User: The target is a DUF493 domain-containing protein from Bacteroidota, possibly just one domain of it: MSEGTFDKLREQLELQEWPNVYLFKFIVPNTPHLLAQTTALFDETAHIQFHESSNAKFVSVSVKEMMLDVDSIIEVYNKAQKIEGIISL

The starting design is a 91-residue minibinder: DEDEEAEELIRRFMRKFQKMLLKLRFKLLLAKRSGDSSSYRSVKRAIRRVFKFFLDFYKNNILEPFPDSKIAKEKYKRFVSDIDEKLKELD

Backbone model:
Amino acid sequence: MSEGTFDKLREQLELQEWPNVYLFKFIVPNTPHLLAQTTALFDETAHIQFHESSNAKFVSVSVKEMMLDVDSIIEVYNKAQKIEGIISL
Amino acid sequence: DEDEEAEELIRRFMRKFQKMLLKLRFKLLLAKRSGDSSSYRSVKRAIRRVFKFFLDFYKNNILEPFPDSKIAKEKYKRFVSDIDEKLKELD
């Protein structure tokens, strides 16, 4: 886990105004359970795009979501960290 | 059917709007009760940004894709009117 990543991200996000659209990107192993956990980070209104890696071992998950504030964005990353094998971009 | 697609999109949009507004109204209440004038003004500005963001989003992502939808136009007029009332109350 990279503690400095979220601290630097928070600092950068607080330089802009909220609410705004934010683009989440995750790389996750291509298994139904982990994909379901990743999708569950967002509600049914989220626009989620999936793209498999060339060898189909990983899936790129992209989500454009309306975020109220920096805290709500960081909370998504905190929850994502609990998903085995996920990489937050 | 265009109207059916537009109605579903509008419902999802309005749920997001109400959730964000509720969160900000709670923050506004807390700032008011604590006497924190700086936070109170900051949350009021955030509420105004939410209103502008959602009005713009509606135009660009609901009205534009469904230009012939009467339901989308009617609900937009009501949304604008609702926001206008909320802006007066915010003062």

Where do they meet?

Advisor: Binder helices 1 and 2 cover a nonpolar patch formed by the target's Pro19, Val21, Met66 and Leu68. Around it, basic binder residues pair with the target's Asp43, Glu44, Glu65 and Asp69. Every structure and outcome here is a computed prediction, with no binding measurements behind it.

User: Binder Ala72, in helix 3, has no steady contact with the target. Assume p.Ala72Gly is introduced. Is binding predicted to drop?

Advisor: No, it is predicted to stay about level. Gly72 makes no lasting contact either, which probably explains the indifference, though binder Phe53 loses touch with target Val21. The starting design remains the current lead.

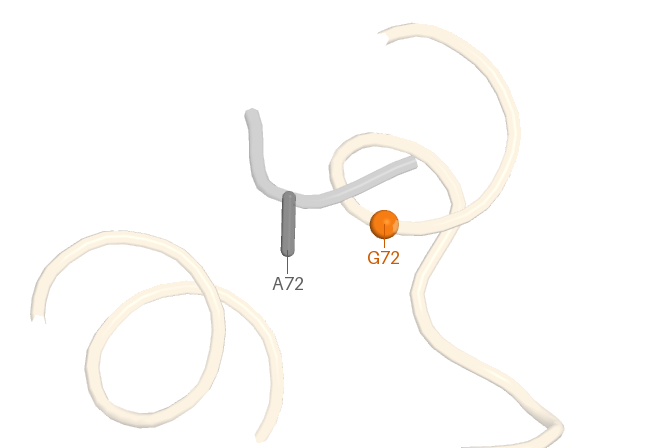
The p.Ala72Gly site, with the old side chain gray and the new residue orange; target residues, blue in close-ups, are too distant to appear. These views use one predicted model apiece and draw its polar contacts as dashes; some don't hold up in repeat predictions, and the text doesn't count them.

User: Binder Lys23, in helix 1, rests against target Leu68. Could p.Lys23Phe cost the binder some predicted grip?

Advisor: Yes, the modelled grip loosens, and the variant has no reliable placement on the target. A rigid ring may fit poorly where lysine's flexible chain lies.

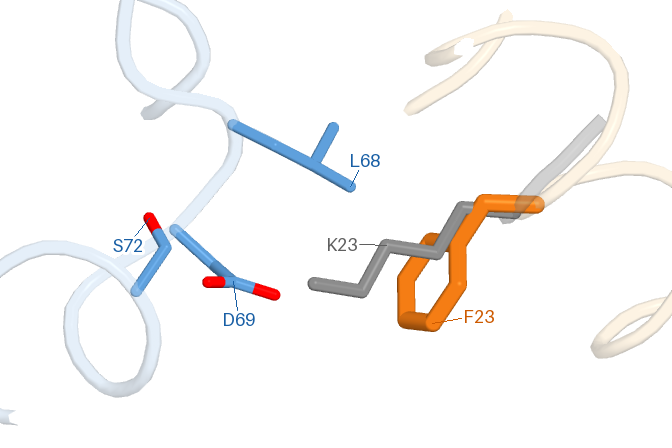
The p.Lys23Phe variant laid onto the earlier pose, with target Leu68, Asp69 and Ser72.

User: Binder Ala46, in helix 2, only grazes target Pro19. Should p.Ala46His be considered a predicted gain-of-binding variant?

Advisor: Yes, the predicted gain is large. His46 lies against target Leu68 and hydrogen-bonds to its backbone, while binder Lys16 stops packing against target Thr45. Histidine seems to span a gap that alanine cannot, adding both surface contact and a polar anchor. This variant becomes the current lead.

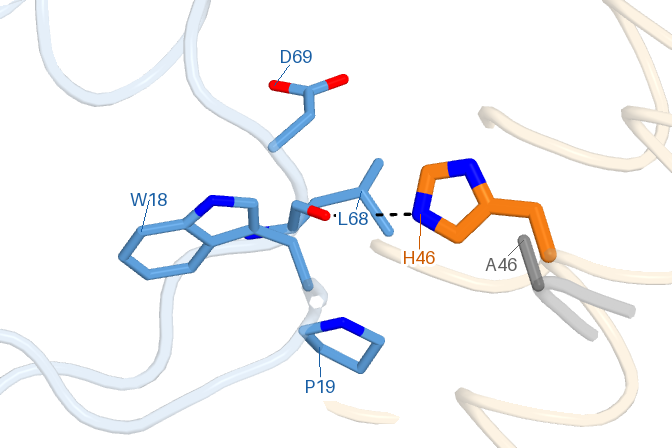
The p.Ala46His site with target Trp18, Pro19, Leu68 and Asp69.

User: Binder Lys16, in helix 1, forms salt bridges with target Asp43 and Glu65, hydrogen-bonds to Thr45 and touches Met66. Which is predicted to bind more tightly, p.Lys16Glu or the current lead?

Advisor: The current lead, by a wide margin. The variant cannot be positioned with confidence, probably because it puts a negative charge beside acidic target residues.

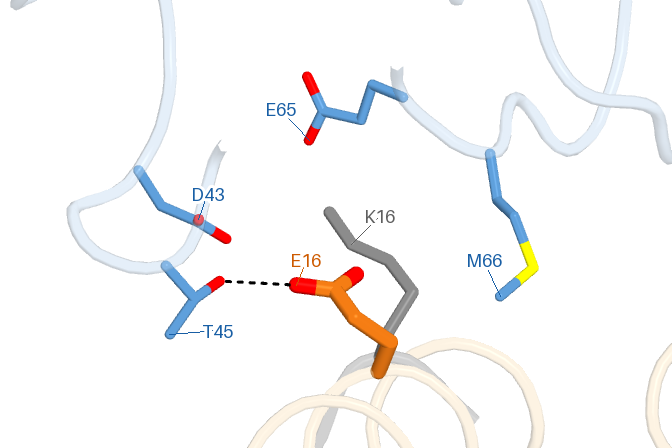
The p.Lys16Glu site with target Asp43, Thr45, Glu65 and Met66.

User: Binder Phe57, in helix 2, sits against target Met66. Is p.Phe57Thr likely to strengthen predicted binding?

Advisor: No, it is expected to weaken it greatly. The binder shifts, and Thr57 touches target Thr45 and hydrogen-bonds to target His47. Helix 1 gains contacts around target Asp43 to Thr45, but binder Lys19, Leu24 and Lys27 lose their respective partners, Asp43, Leu68 and Asp69. The ring on Met66 may help hold the pose.

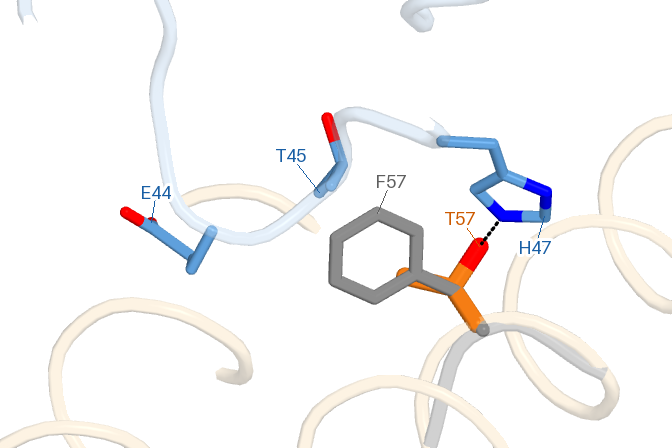
The p.Phe57Thr site, with the old binder laid onto the new pose, and target Glu44, Thr45 and His47.

User: Binder Lys23 still leans on target Leu68. Assume p.Lys23Phe is introduced with His46 now present. Is binding predicted to drop?

Advisor: Yes, it is predicted to drop sharply. Again no dependable arrangement emerges, so His46 does not appear to make the ring acceptable.

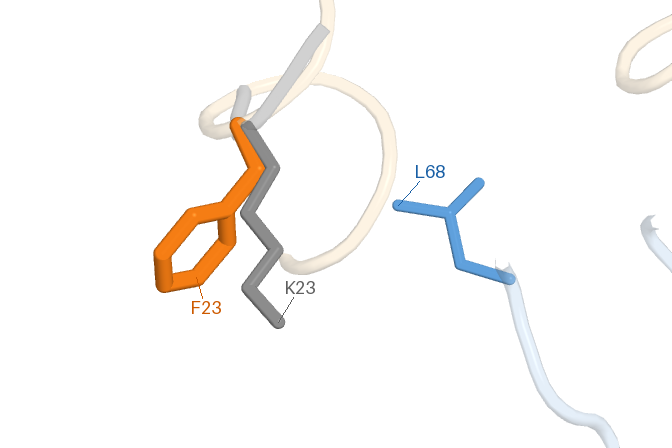
The p.Lys23Phe variant laid onto the earlier pose, with target Leu68.

User: Binder Val50, in helix 2, contacts target Pro19. Could p.Val50Ile cost some predicted grip?

Advisor: Yes, the modelled grip loosens considerably, and the binder's position becomes uncertain. The contacts do not explain why one added carbon matters so much, though isoleucine's particular shape may fit badly. The lead keeps Val50.

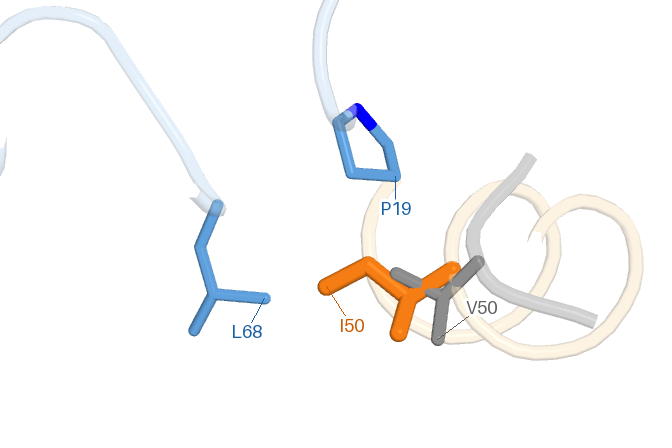
The p.Val50Ile site with target Pro19 and Leu68.

User: Back at binder Phe57, which lies on target Met66, does p.Phe57Tyr count as a predicted gain-of-binding variant?

Advisor: No, it loses predicted binding. Tyr57 keeps target Met66 and reaches Val21, but helix 1 rearranges its contacts. Binder Met20 leaves Met66, Lys19 trades its Asp43 salt bridge for contact with Leu68, and Lys16 swaps its Thr45 hydrogen bond for one to the Met66 backbone. Binder Glu8 also nears the like-charged target Glu44. The hydroxyl may be awkward on this nonpolar patch.

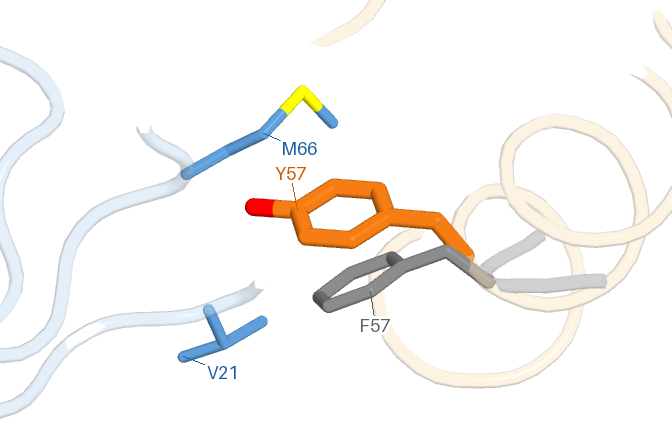
The p.Phe57Tyr site with target Val21 and Met66.

User: Binder Leu24, in helix 1, meets target Leu68. Compare p.Leu24His with the current lead: which is expected to bind more tightly?

Advisor: The current lead, by far. His24 has no stable target contact. Binder Leu9 and Arg12 pick up target Thr45 and Glu44, but the Lys16 hydrogen bond to Thr45, the Lys19 bridge to Asp43 and Met20's contact with Met66 vanish. Binder Glu8 again approaches Glu44. A polar ring probably replaces leucine poorly against a nonpolar partner.

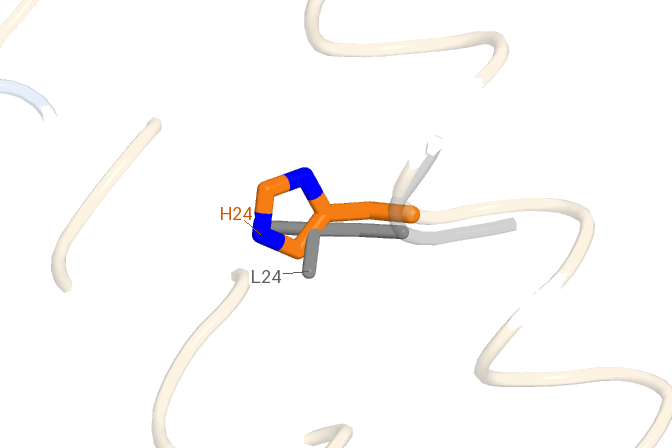
The p.Leu24His site, with the old binder laid onto the new pose and no target residue near enough to draw.

User: Is p.Phe57Ala, which removes the ring resting on target Met66, likely to strengthen predicted binding?

Advisor: No, predicted binding is much weaker. The binder slides, bringing its Ala57 and Phe13 to target Thr45, and its Arg12 and Phe13 to Glu44. As with threonine, binder Lys19, Leu24 and Lys27 lose their partners. Both small replacements move the pose, suggesting that this position needs bulk.

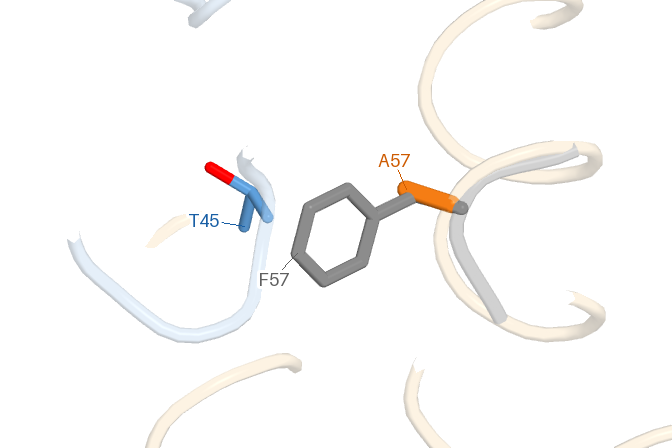
The p.Phe57Ala site, with the old binder laid onto the new pose, and target Thr45.

User: Binder Val50 still touches target Pro19. Assume p.Val50Leu is introduced. Is binding predicted to drop?

Advisor: No, it is predicted to rise. Leu50 keeps the Pro19 contact, binder Arg12 settles against target Glu44, and binder Lys16 now packs against target Thr45 instead of hydrogen-bonding to it. Leucine branches farther from the backbone than valine or isoleucine and favors helices, either of which could help. The current lead now carries p.Ala46His+p.Val50Leu.

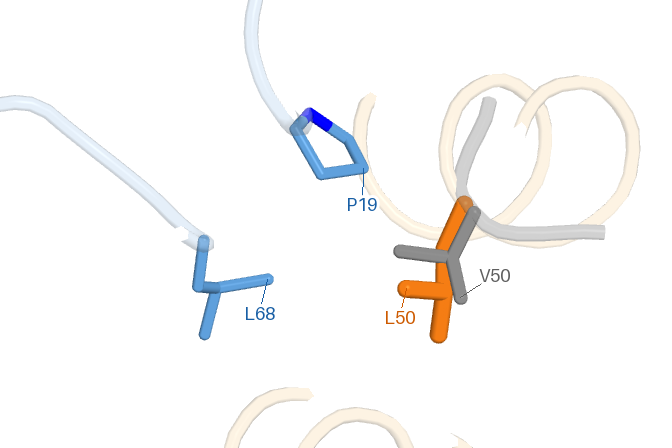
The p.Val50Leu site with target Pro19 and Leu68.

User: Could p.Leu24Val, shortening a binder side chain that meets target Leu68, cost some predicted grip?

Advisor: Yes, the modelled grip loosens. Val24 still reaches Leu68, but binder Arg12 and Lys16 stop packing against target Glu44 and Thr45. The shorter branch may seat helix 1 less well.

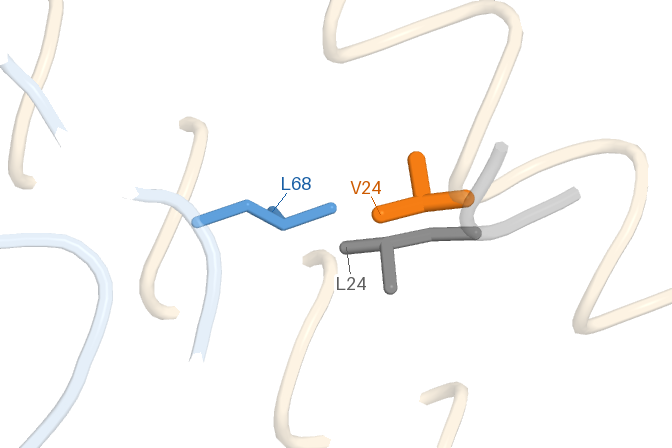
The p.Leu24Val site with target Leu68.

User: Binder Lys16 now lies along target Asp43, Thr45 and Met66, with salt bridges to Asp43 and Glu65. Should p.Lys16Glu be considered a predicted gain of binding in this lead?

Advisor: No, the predicted loss is large. Glu16 sits near the negative charge of target Asp43, both bridges disappear, and binder Arg12 leaves target Glu44. This supports charge repulsion as part of the cause.

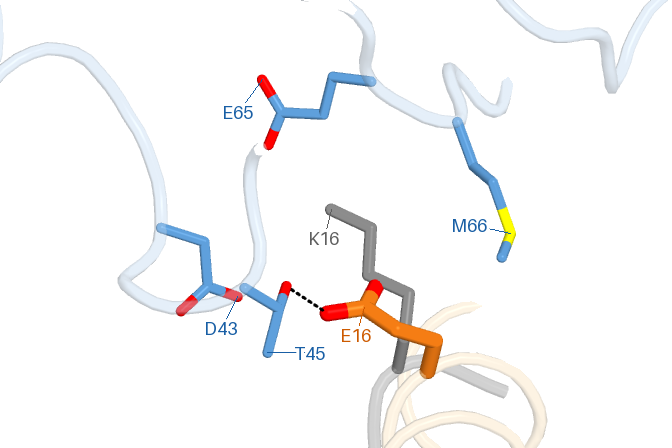
The p.Lys16Glu site with target Asp43, Thr45, Glu65 and Met66.

User: Binder Met20, in helix 1, stretches across target Met66, Met67 and Leu68. Which is predicted to bind more tightly, p.Met20Glu or the current lead?

Advisor: The current lead is. Glu20 retains only Leu68, and a new hydrogen bond from binder Lys16 to the target Met66 backbone does not compensate. A carboxylate probably suits this greasy stretch poorly.

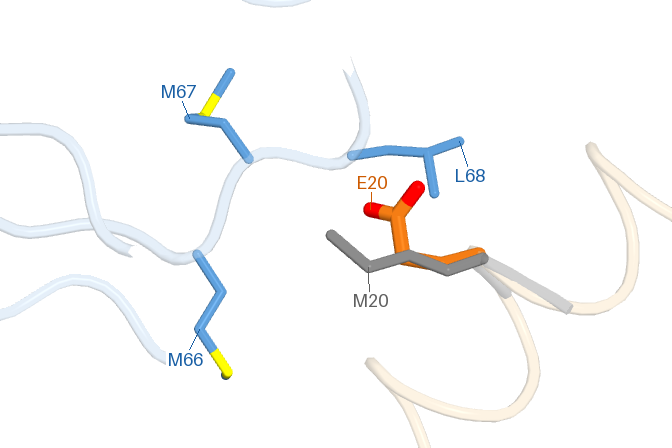
The p.Met20Glu site with target Met66, Met67 and Leu68.

User: Binder Phe53, in helix 2, nestles among target Pro19, Asn20, Val21 and Met66. Is p.Phe53Tyr likely to strengthen predicted binding?

Advisor: No, it is expected to weaken it severely, and no trustworthy pose emerges. These close surroundings may offer the hydroxyl neither room nor a hydrogen-bond partner.

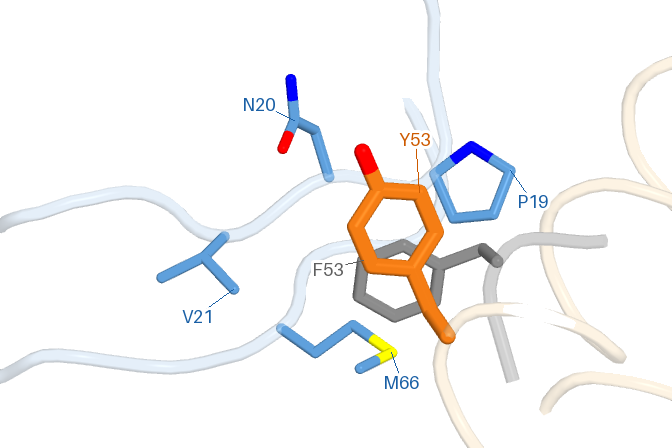
The p.Phe53Tyr site with target Pro19, Asn20, Val21 and Met66.

User: Assume p.Leu24Phe is introduced where binder Leu24 touches target Leu68. Is binding predicted to drop?

Advisor: Yes, it is predicted to fall steeply, leaving the docking uncertain. Taken with histidine and valine, this suggests that leucine's size and shape matter as well as its nonpolar character.

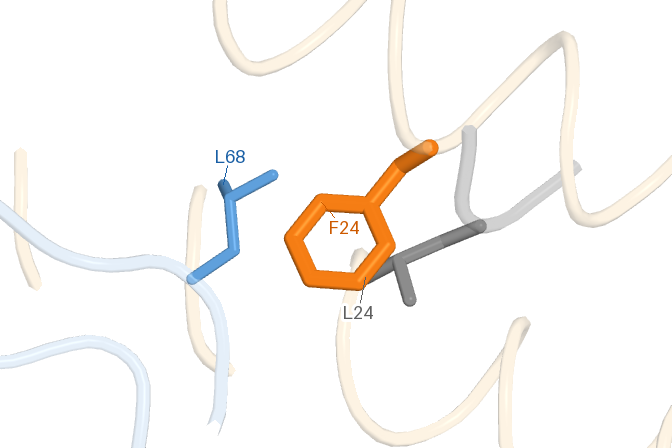
The p.Leu24Phe site with target Leu68.

User: Binder Lys23 remains against target Leu68. With His46 and Leu50 both present, could p.Lys23Phe cost some predicted grip?

Advisor: Yes, the modelled grip loosens. This time Phe23 does settle on Leu68, but binder Lys27 loses its salt bridge to target Asp69. The ring may disturb that neighboring pair, and it removes a positive charge near an acidic residue.

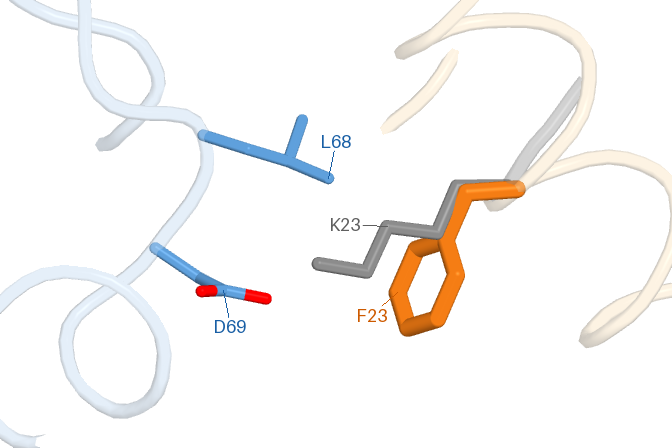
The p.Lys23Phe site with target Leu68 and Asp69.

User: Binder Arg15, in helix 1, forms a salt bridge with target Glu44. Is p.Arg15Leu a predicted gain-of-binding variant?

Advisor: No, it loses predicted binding. Leu15 merely brushes target Glu44 and Thr45. Binder Arg12 moves from Glu44 to Thr45, and binder Lys16 gains a hydrogen bond to Thr45 but loses its Asp43 bridge. This acidic loop seems to prefer a charged partner.

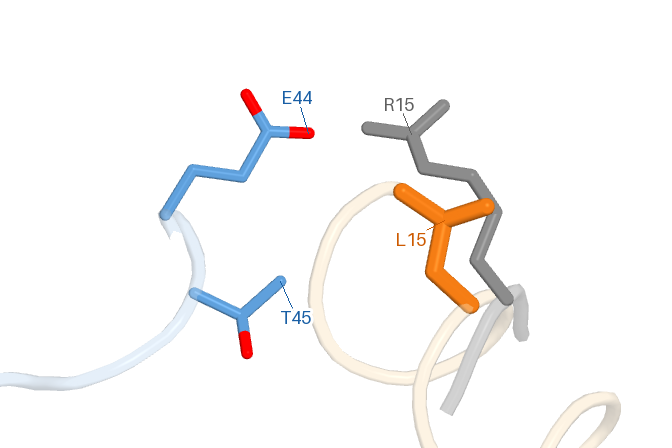
The p.Arg15Leu site with target Glu44 and Thr45.

User: Which design comes out best overall?

Advisor: The p.Ala46His+p.Val50Leu variant, which is predicted to bind far better than the starting design and has a confidently modelled interface. Its sequence is: DEDEEAEELIRRFMRKFQKMLLKLRFKLLLAKRSGDSSSYRSVKRHIRRLFKFFLDFYKNNILEPFPDSKIAKEKYKRFVSDIDEKLKELD

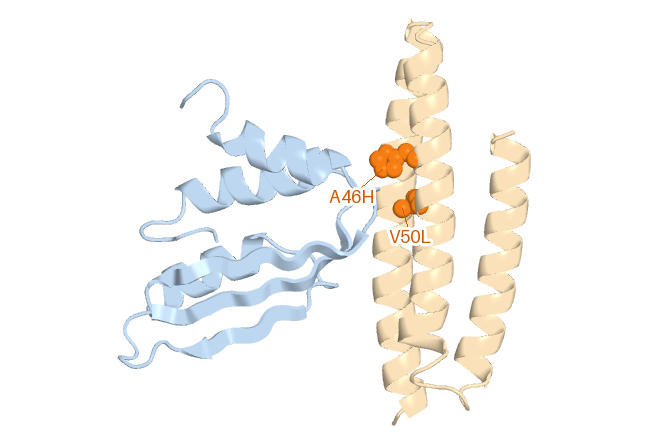
The final complex, with the target pale blue, the binder pale orange and the side chains that differ from the start as orange spheres.

User: What does this target want from a binder?

Advisor: The predictions favor closely fitted nonpolar side chains at the center: binder Met20 across target Met66 to Leu68, Leu24 on Leu68, Leu50 on Pro19, and Phe53 and Phe57 against Val21 and Met66. They also favor histidine at binder position 46, reaching both Leu68 and its backbone.

Around that center they favor positive charge: binder Arg15 for target Glu44, Lys16 for Asp43 and Glu65, and Lys23 lying on Leu68 near Asp69. Binder Lys19 and Lys27 add salt bridges, while Arg12, Arg49 and Phe54 add packing, but no variant tests these directly.

In the binder, the predictions argue against glutamate at 16 or 20, leucine at 15, phenylalanine at 23, rings or valine at 24, isoleucine at 50, tyrosine at 53 or 57, and small residues at 57. Even chemically similar replacements can lower predicted binding, so shape appears to matter alongside charge and polarity.